The target is the 3-oxoacyl-[acyl-carrier-protein] reductase FabG from Pseudomonadota.

Target sequence: MKEAGFGRILNMSSRAALGKELRSAYAATKAGLLGMTRVWALELGRFGITANAIGPGPIRTELFERANPPDSPRTQAIIDSIPVKRLGMPDDIAQAAAFFLDARSGFVTGQVLYVCGGMTVGVAGV

Starting 64-residue minibinder: MSLDEIVRSLDGELAALLRRVPVEPGDRIERFRVTYDPETGIYTVELVIRRDGERQYYLIIIQN

Predicted starting complex, target first:
């Protein structure tokens, strides 16, 4: 990678694997993403390599729908906790990833983006 | 092996992500490697594309 002159490192959390312990896993993911992303950004930037991270919110996947049926009060409560009032879709995450992977994004490194419909602003309890 | 062929062989979430890698006509996949560490639950996706003789390196790390 260092000899390439161009690189993109993207660190992502899979919420599907963390569905049972959403709050504690979200906090652990946040801390790990910051540490790894910052180290790589500082070490690799001079080689034309950026390192960034995405922390996703609730995403409508098959696994999510099994645990949270679409018509259930539980699913609606989750949606109500999201400022944009909808679940994310896989393409919402992919779009944010595309931004970080783009060759034109070379001044963006060491960053963590929460693609969550605003959920993390409210949950953090500022 | 083309990126399209690799994407077709994968489950939908990873495929959606890999479709967003900026690929241009004439690009060739030099390396595609997926590793999984069962102790950590971490997937590592390494993709190296050759474009006009220069490597484009992508590393995507997915924490389960």
């Amino acid at each position: 990678m260092k000899e390439a002159g161009f690189g993109r490192i993207l660190n992502m959390s899979s919420r599907a694997a963390l569905g049972k312990e959403l709050r504690s896993a979200y906090a652990a993911t946040k801390a790990g993403l910051l540490g790894m992303t910052r180290v790589w950004a500082l070490e690799l930037g001079r080689f034309g390599i950026t390192a960034n991270a995405i922390g996703p919110g609730p995403i409508r996947t098959e696994l999510f729908e099994r645990a949270n049926p679409p018509d259930s009060p539980r699913t609606q409560a989750i949606i109500d906790s999201i400022p944009v009032k909808r679940l994310g879709m896989p393409d919402d995450i992919a779009q944010a990833a595309a931004f970080f992977l783009d060759a034109r994004s070379g001044f963006v490194t060491g960053q963590v983006l929460y693609v969550c419909g605003g959920m993390t602003v409210g949950v953090a309890g500022v | 092996m083309s990126l399209d062929e690799i994407v077709r062989s994968l489950d939908g979430e990873l495929a959606a992500l890999l479709r967003r890698v900026p690929v241009e006509p004439g690009d060739r996949i030099e390396r595609f490697r997926v590793t999984y560490d069962p102790e950590t639950g971490i997937y590592t996706v390494e993709l190296v594309i050759r474009r006009d003789g220069e490597r484009q390196y992508y590393l995507i790390i997915i924490q389960n």

Every structure and every verdict on binding here comes from a prediction, and none from a measurement.

We begin with R20->Q + Y43->Q, which is predicted to stabilize the complex. R20, on the binder's second helix, forms a salt bridge with target D91 and a hydrogen bond with target Q95. Glutamine gives up both but still rests against the target's A94 and A98, so a shorter, neutral side chain may suit this alanine-rich surface. Binder position 43 makes no lasting contact either way, though we cannot rule out its contribution. Both mutations enter the parent sequence, our best design so far.

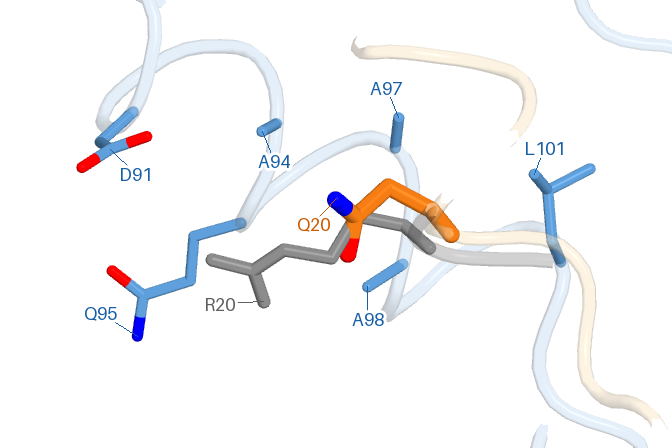
R20->Q near target D91, A94, Q95 and A98, with the old side chain gray, the new one orange and target residues blue. The close-ups each come from a single predicted structure, whose polar contacts are dashed; a bond that most other predictions lack is treated as absent in the text.

With I6->L + A16->L, the calculation shows essentially no preference. Binder position 6 stays off the interface. On the second helix, leucine at 16 reaches target P90 and A94, where alanine had no steady contact, and binder Q20 picks up target A97. The added packing brings no net gain, so we keep the parent sequence.

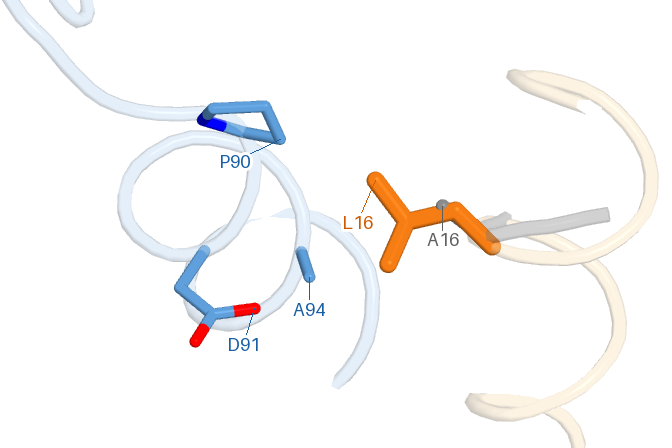
A16->L beside target P90, D91 and A94.

E13->L + Q20->S + P22->E is disfavored by the calculation. The binder shifts its pose. Its L13 packs against target M12, which glutamate only grazed, but its L17 loses that same partner. Serine at 20 trades packing on target A94 and A98 for a backbone hydrogen bond to A98 and contact with L101, while glutamate at 22 loses proline's contact with L101. The rearranged helix seems to fit less well.

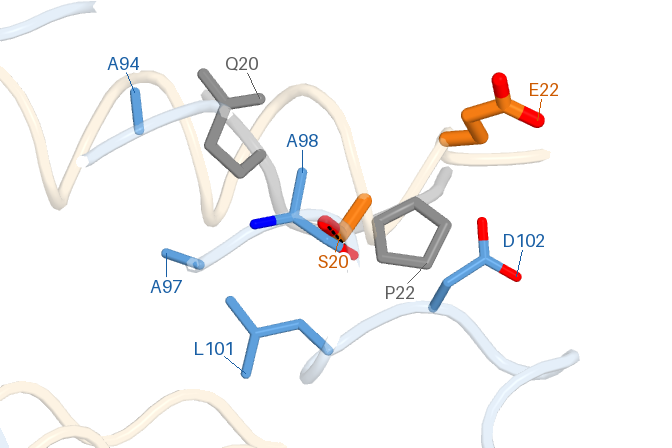
Q20->S + P22->E near target A94, A98 and L101.

Next comes M1->P + L14->M + A16->L, and the calculation favors it. Binder positions 1 and 14 have no steady target contact before or after. This time L16 covers target I93 as well as P90 and A94, a nonpolar patch well suited to leucine, and binder Q20 again gains target A97. That packing is a plausible cause, but A16->L brought no gain in different company, so the credit stays with the trio. All three join the parent sequence.

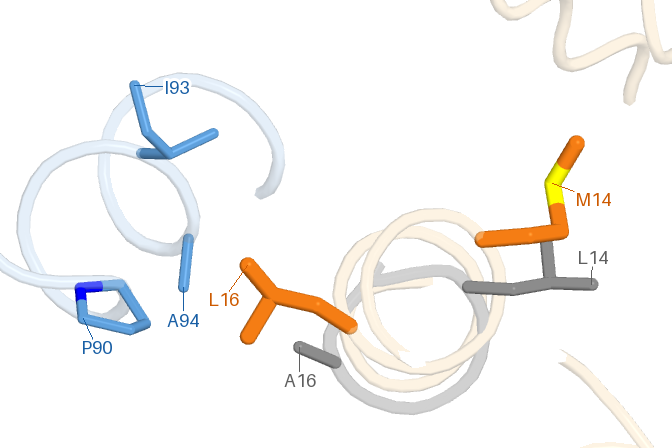
A16->L and L14->M, with target P90, I93 and A94.

The variant I6->L + L10->V + V34->A is predicted to stabilize the complex further. These binder positions lie in the first helix, the following loop and the first strand, and none has a steady target contact with either side chain. Elsewhere, binder L17 gains contact with the target's L10. Smaller side chains may let the helix settle differently, but the contacts do not establish that. This variant becomes the parent sequence.

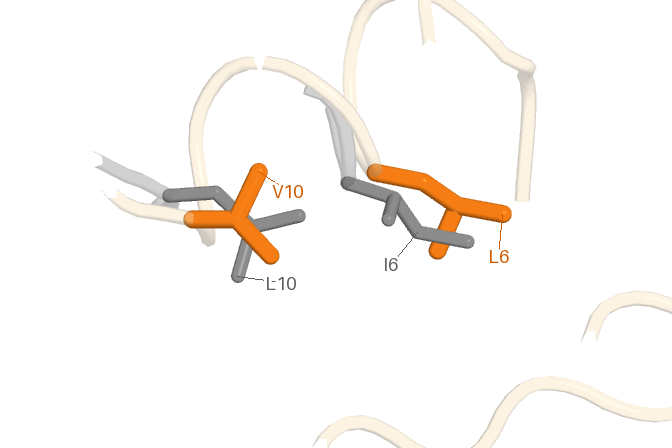
The binder around I6->L and L10->V, with no target residue near enough to draw.

G12->P + T40->L leaves the predicted stability about where it was. Neither binder position, one in the second helix and one in a loop, engages the target before or after. Binder Q63 loses its packing on target N11 at no apparent cost, and we carry neither mutation forward.

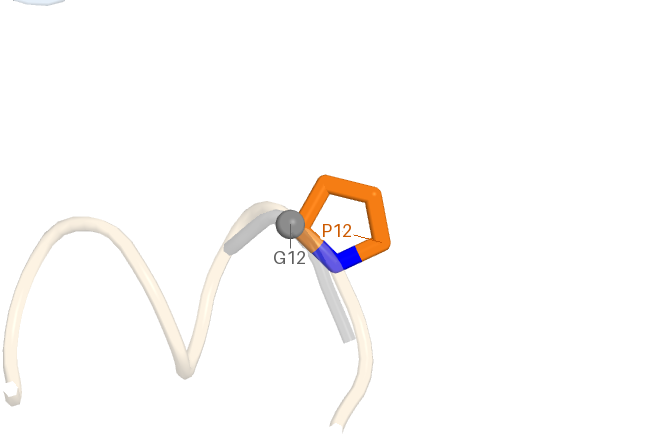
G12->P on the binder, with no target residue in drawing range.

For L17->I + V21->K + P22->A, the prediction is a strong destabilization. The pose moves, and binder residue 17 leaves target L10 and M12 for A94. Lysine at 21 meets target A98, while alanine at 22 lets go of L101. Although binder M14 now reaches target M12, L16 loses target P90 and I93, and Q20 loses A94. Isoleucine branches closer to the backbone than leucine does, which may help to unseat the helix, though the loop mutations could too.

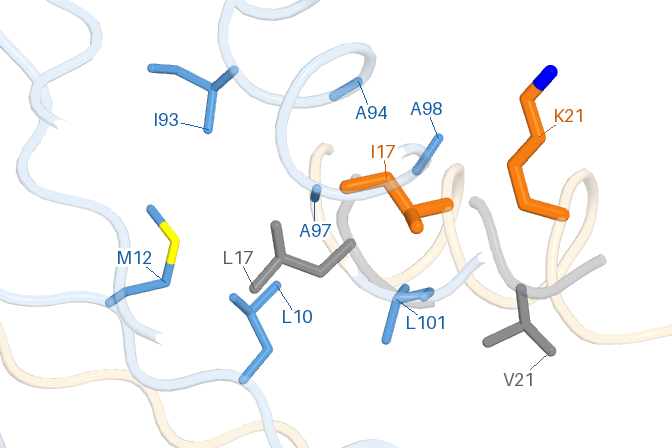
L17->I and V21->K among target L10, M12, A94, A98 and L101.

E13->Y + Q20->Y + Q63->T is predicted to destabilize the complex. In the present parent sequence, binder E13 forms a salt bridge with target R15 and hydrogen bonds to S14 and the R15 backbone. Tyrosine exchanges these for packing on target M12, A17 and I59. The tyrosine at 20 misses target A97, and binder L16 loses I93. On the binder's third strand, T63 keeps its backbone pairing but drops target N11 and M36. The lost charge pair is one reasonable suspect among several.

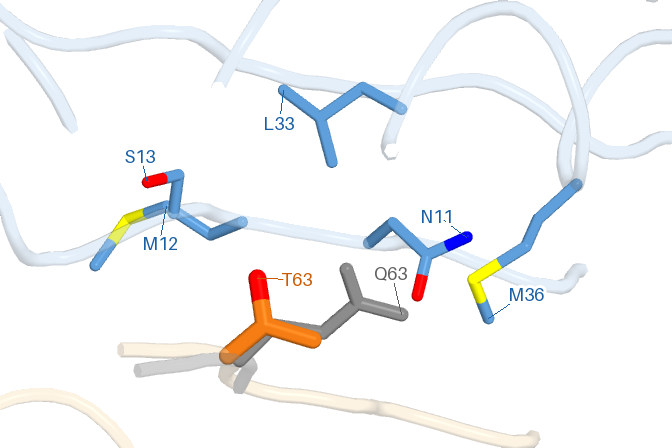
Q63->T near target N11, M12, L33 and M36.

The calculation strongly disfavors I60->Y + Q63->T. Tyrosine at binder position 60 packs on target L10, which isoleucine only brushed. T63 stays paired with the target strand, but its packing moves from N11 and M36 to L33. Meanwhile the binder's L16, L17 and Q20 lose target I93, L10 and A97, respectively. Perhaps these strand mutations disturb the seating of the neighboring helix.

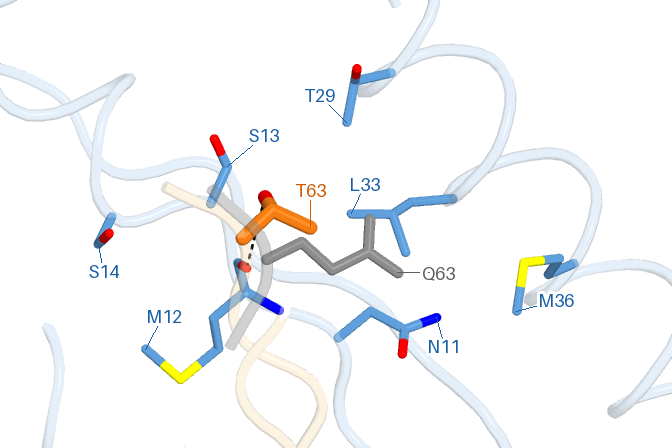
Q63->T with target N11, M12, S14, L33 and M36.

V21->Q + R55->F + Q63->M is predicted to destabilize the complex considerably. Binder positions 21 and 55 remain at the fringe of the interface. Methionine at 63 keeps target N11 and M36 and adds L33, but loses the backbone hydrogen bond with target S14. The same three helix contacts disappear as in the previous variant. Extra nonpolar packing apparently cannot make up for a shorter strand pairing and a looser helix.

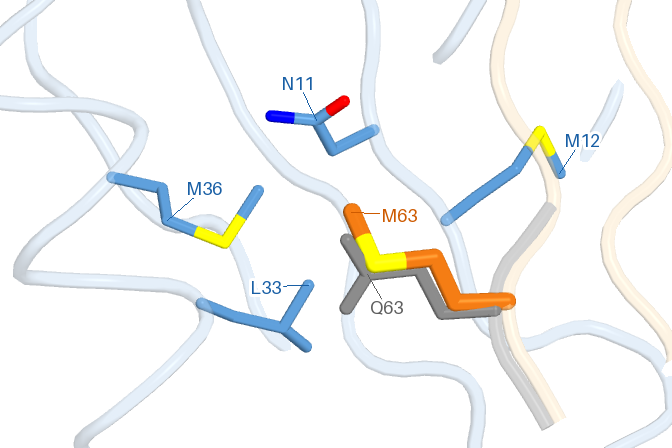
Q63->M beside target N11, M12, L33 and M36.

Now take L16->D + Y58->H, which is heavily disfavored by the calculation. No reliable pose emerges, so we can reason only from the old contacts. Aspartate would put a charge where binder L16 covers the nonpolar target residues P90, I93 and A94. Histidine would offer a smaller, more polar ring where Y58, on the third strand, lies against target F6 and R8. Either could be costly.

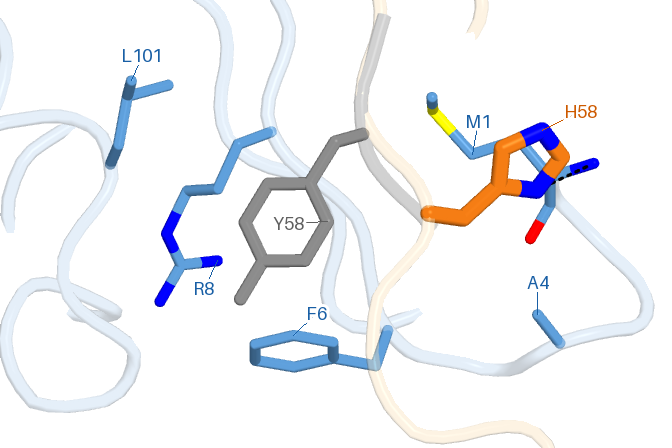
Y58->H near target F6, R8 and L101.

P22->F + Y57->W + I60->F makes little difference to the predicted stability. Tryptophan at binder position 57 preserves the backbone bonds to target F6 and R8, while its packing moves from M1 and A4 to G7, I9 and I49. Binder F60 reaches target L10 and L101, as binder residues 17 and 22 lose those respective partners. The exchanges appear to balance, and the parent sequence stands.

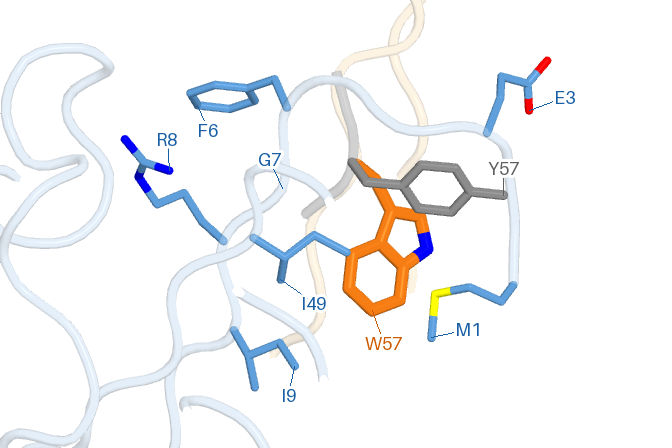
Y57->W among target M1, G7, I9 and I49.

The calculation is similarly indifferent to L16->V + I60->V. The shorter valine at binder position 16 touches only target A94, and position 60 still just skims target L10. Binder L17 loses target L10, and P22 loses L101. So these contacts, and leucine's reach to target P90 and I93, seem dispensable here. We adopt neither valine.

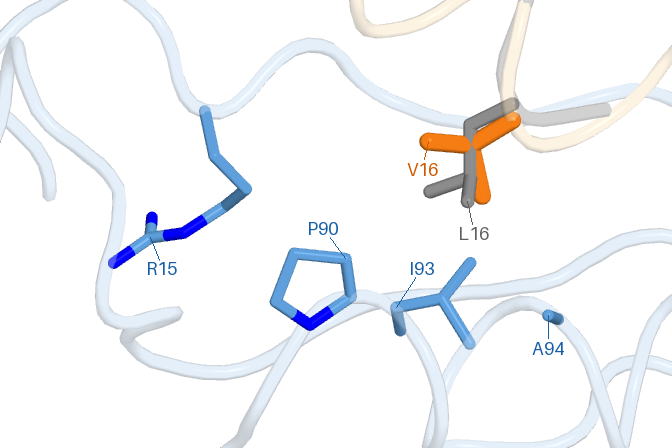
L16->V facing target P90, I93 and A94.

A large destabilization is predicted for L17->V + L59->V + I61->D. The binder has no dependable pose. In the parent sequence, its L59 and I61 pair with the backbone of target R8, L10 and M12, with L59 packing on M1 and I9, and I61 on N11 and W40. Aspartate is a poor strand former and would bring a charge against that tryptophan. The valines also shorten nonpolar side chains at 59 and on the helix at 17, so the blame may be shared.

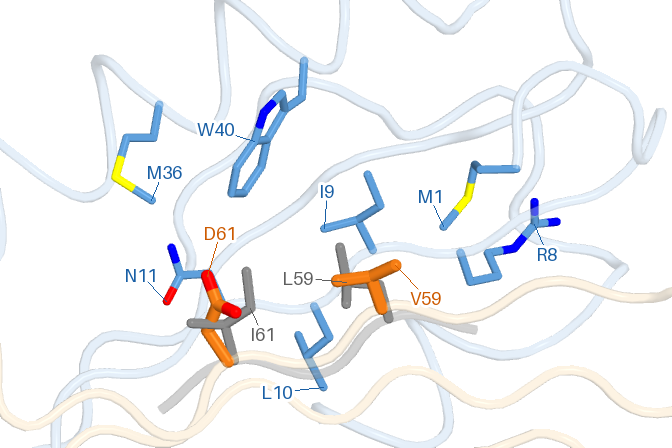
I61->D and L59->V laid onto the parent sequence's pose, near target I9, N11 and W40.

Q20->F + Y58->K is also strongly disfavored by the calculation. Phenylalanine at binder position 20 sits against target D91 and A94, leaving A97 and A98. Lysine at 58 hydrogen-bonds to the backbone of target L101 but abandons tyrosine's packing on F6 and R8. Binder L16 and L17 lose target I93 and L10. Both substitutions for Y58 come with large predicted losses, which suggests that its ring matters, although neither occurs alone.

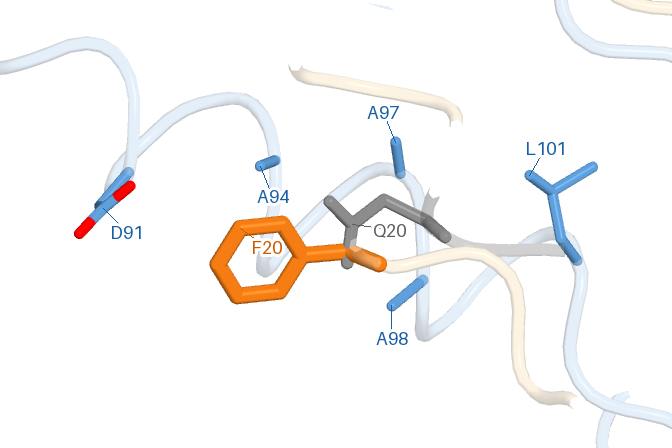
Q20->F near target D91, A94, A97 and A98.

With Q56->K + L59->Y + Q63->E, predicted stability holds roughly level. Binder K56 packs on target F6 as glutamine did. Y59 keeps target I9 but loses M1, and E63 hydrogen-bonds to target N11 while giving up M36. Binder P22 slips off target L101. The backbone bonds at 59 and 63 all survive, which may explain the tolerance. The parent sequence is unchanged.

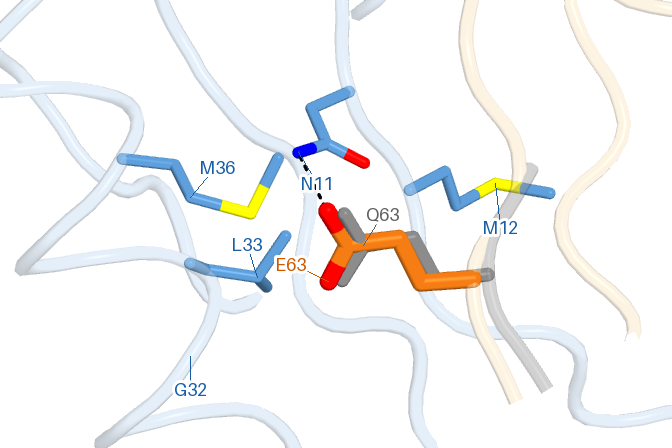
Q63->E beside target N11, M12 and M36.

L16->Y + L17->V + Q20->K, all on the binder's second helix, is predicted to destabilize the complex. Y16 retains only target P90, losing I93 and A94. V17 holds target M12 but swaps L10 for A97, which residue 20 gives up on becoming lysine. Binder Q63 also loses target N11. Together, the new side chains seem to match this nonpolar surface less closely.

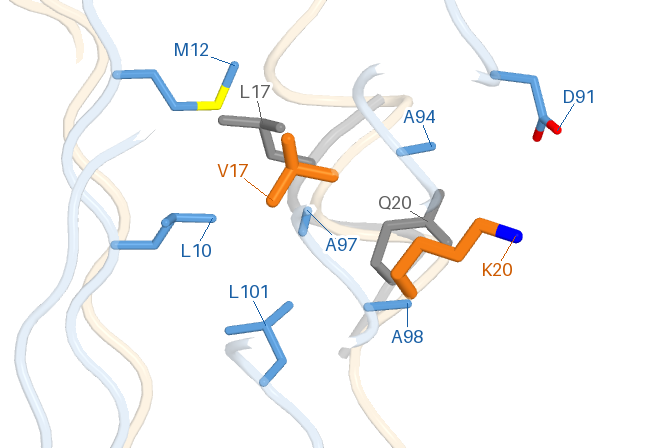
Q20->K and L17->V with target L10, M12, A94, A97 and A98.

Y57->L + Q63->L is neither favored nor disfavored to any real extent. Binder residue 57 stops packing on target M1 and A4, and residue 63 on N11 and M36, yet both keep their backbone hydrogen bonds. At these positions, strand pairing appears to matter more than side-chain contact. Neither leucine is retained.

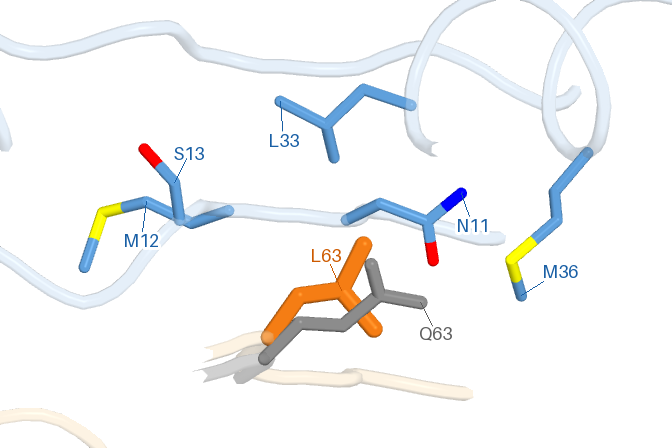
Q63->L near target N11, M12, L33 and M36.

The best design overall is therefore the parent sequence carrying M1->P + I6->L + L10->V + L14->M + A16->L + R20->Q + V34->A + Y43->Q. The calculation favors it by a wide margin over the start and models its interface with confidence.

Final sequence: PSLDELVRSVDGEMALLLRQVPVEPGDRIERFRATYDPETGIQTVELVIRRDGERQYYLIIIQN

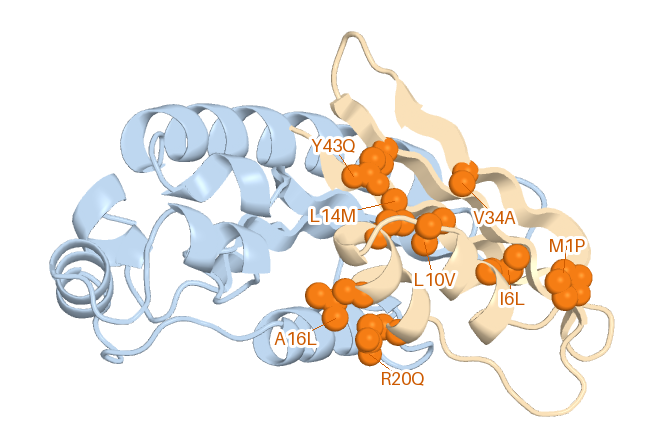
The whole final complex, with the target pale blue, the binder pale orange and side chains that differ from the start as orange spheres.

So what does this target want? The predictions favor a binder strand whose residues 57, 59, 61 and 63 pair with the target backbone from F6 to S14. They favor keeping tyrosine at binder position 58, against target F6 and R8, and nonpolar isoleucine at 61, against W40. Other strand positions allow more freedom: tryptophan or leucine at 57, tyrosine at 59, and glutamate or leucine at 63 all appear in variants with no predicted penalty.

On the binder helix alongside, the predictions favor glutamate at 13 for target R15, leucine or valine at 16 over A94, leucine at 17 against M12, and neutral glutamine at 20 across A94, A97 and A98. Positions away from the interface deserve attention too, since one predicted gain comes entirely from them.

The predictions argue against aspartate at binder positions 16 or 61, tyrosine at 16, valine or isoleucine at 17, serine, lysine or an aromatic ring at 20, histidine or lysine at 58, and threonine or methionine at 63. Each warning rests on mutations made in combination, so the firmer lesson is to keep the strand paired and the helix seated beside it.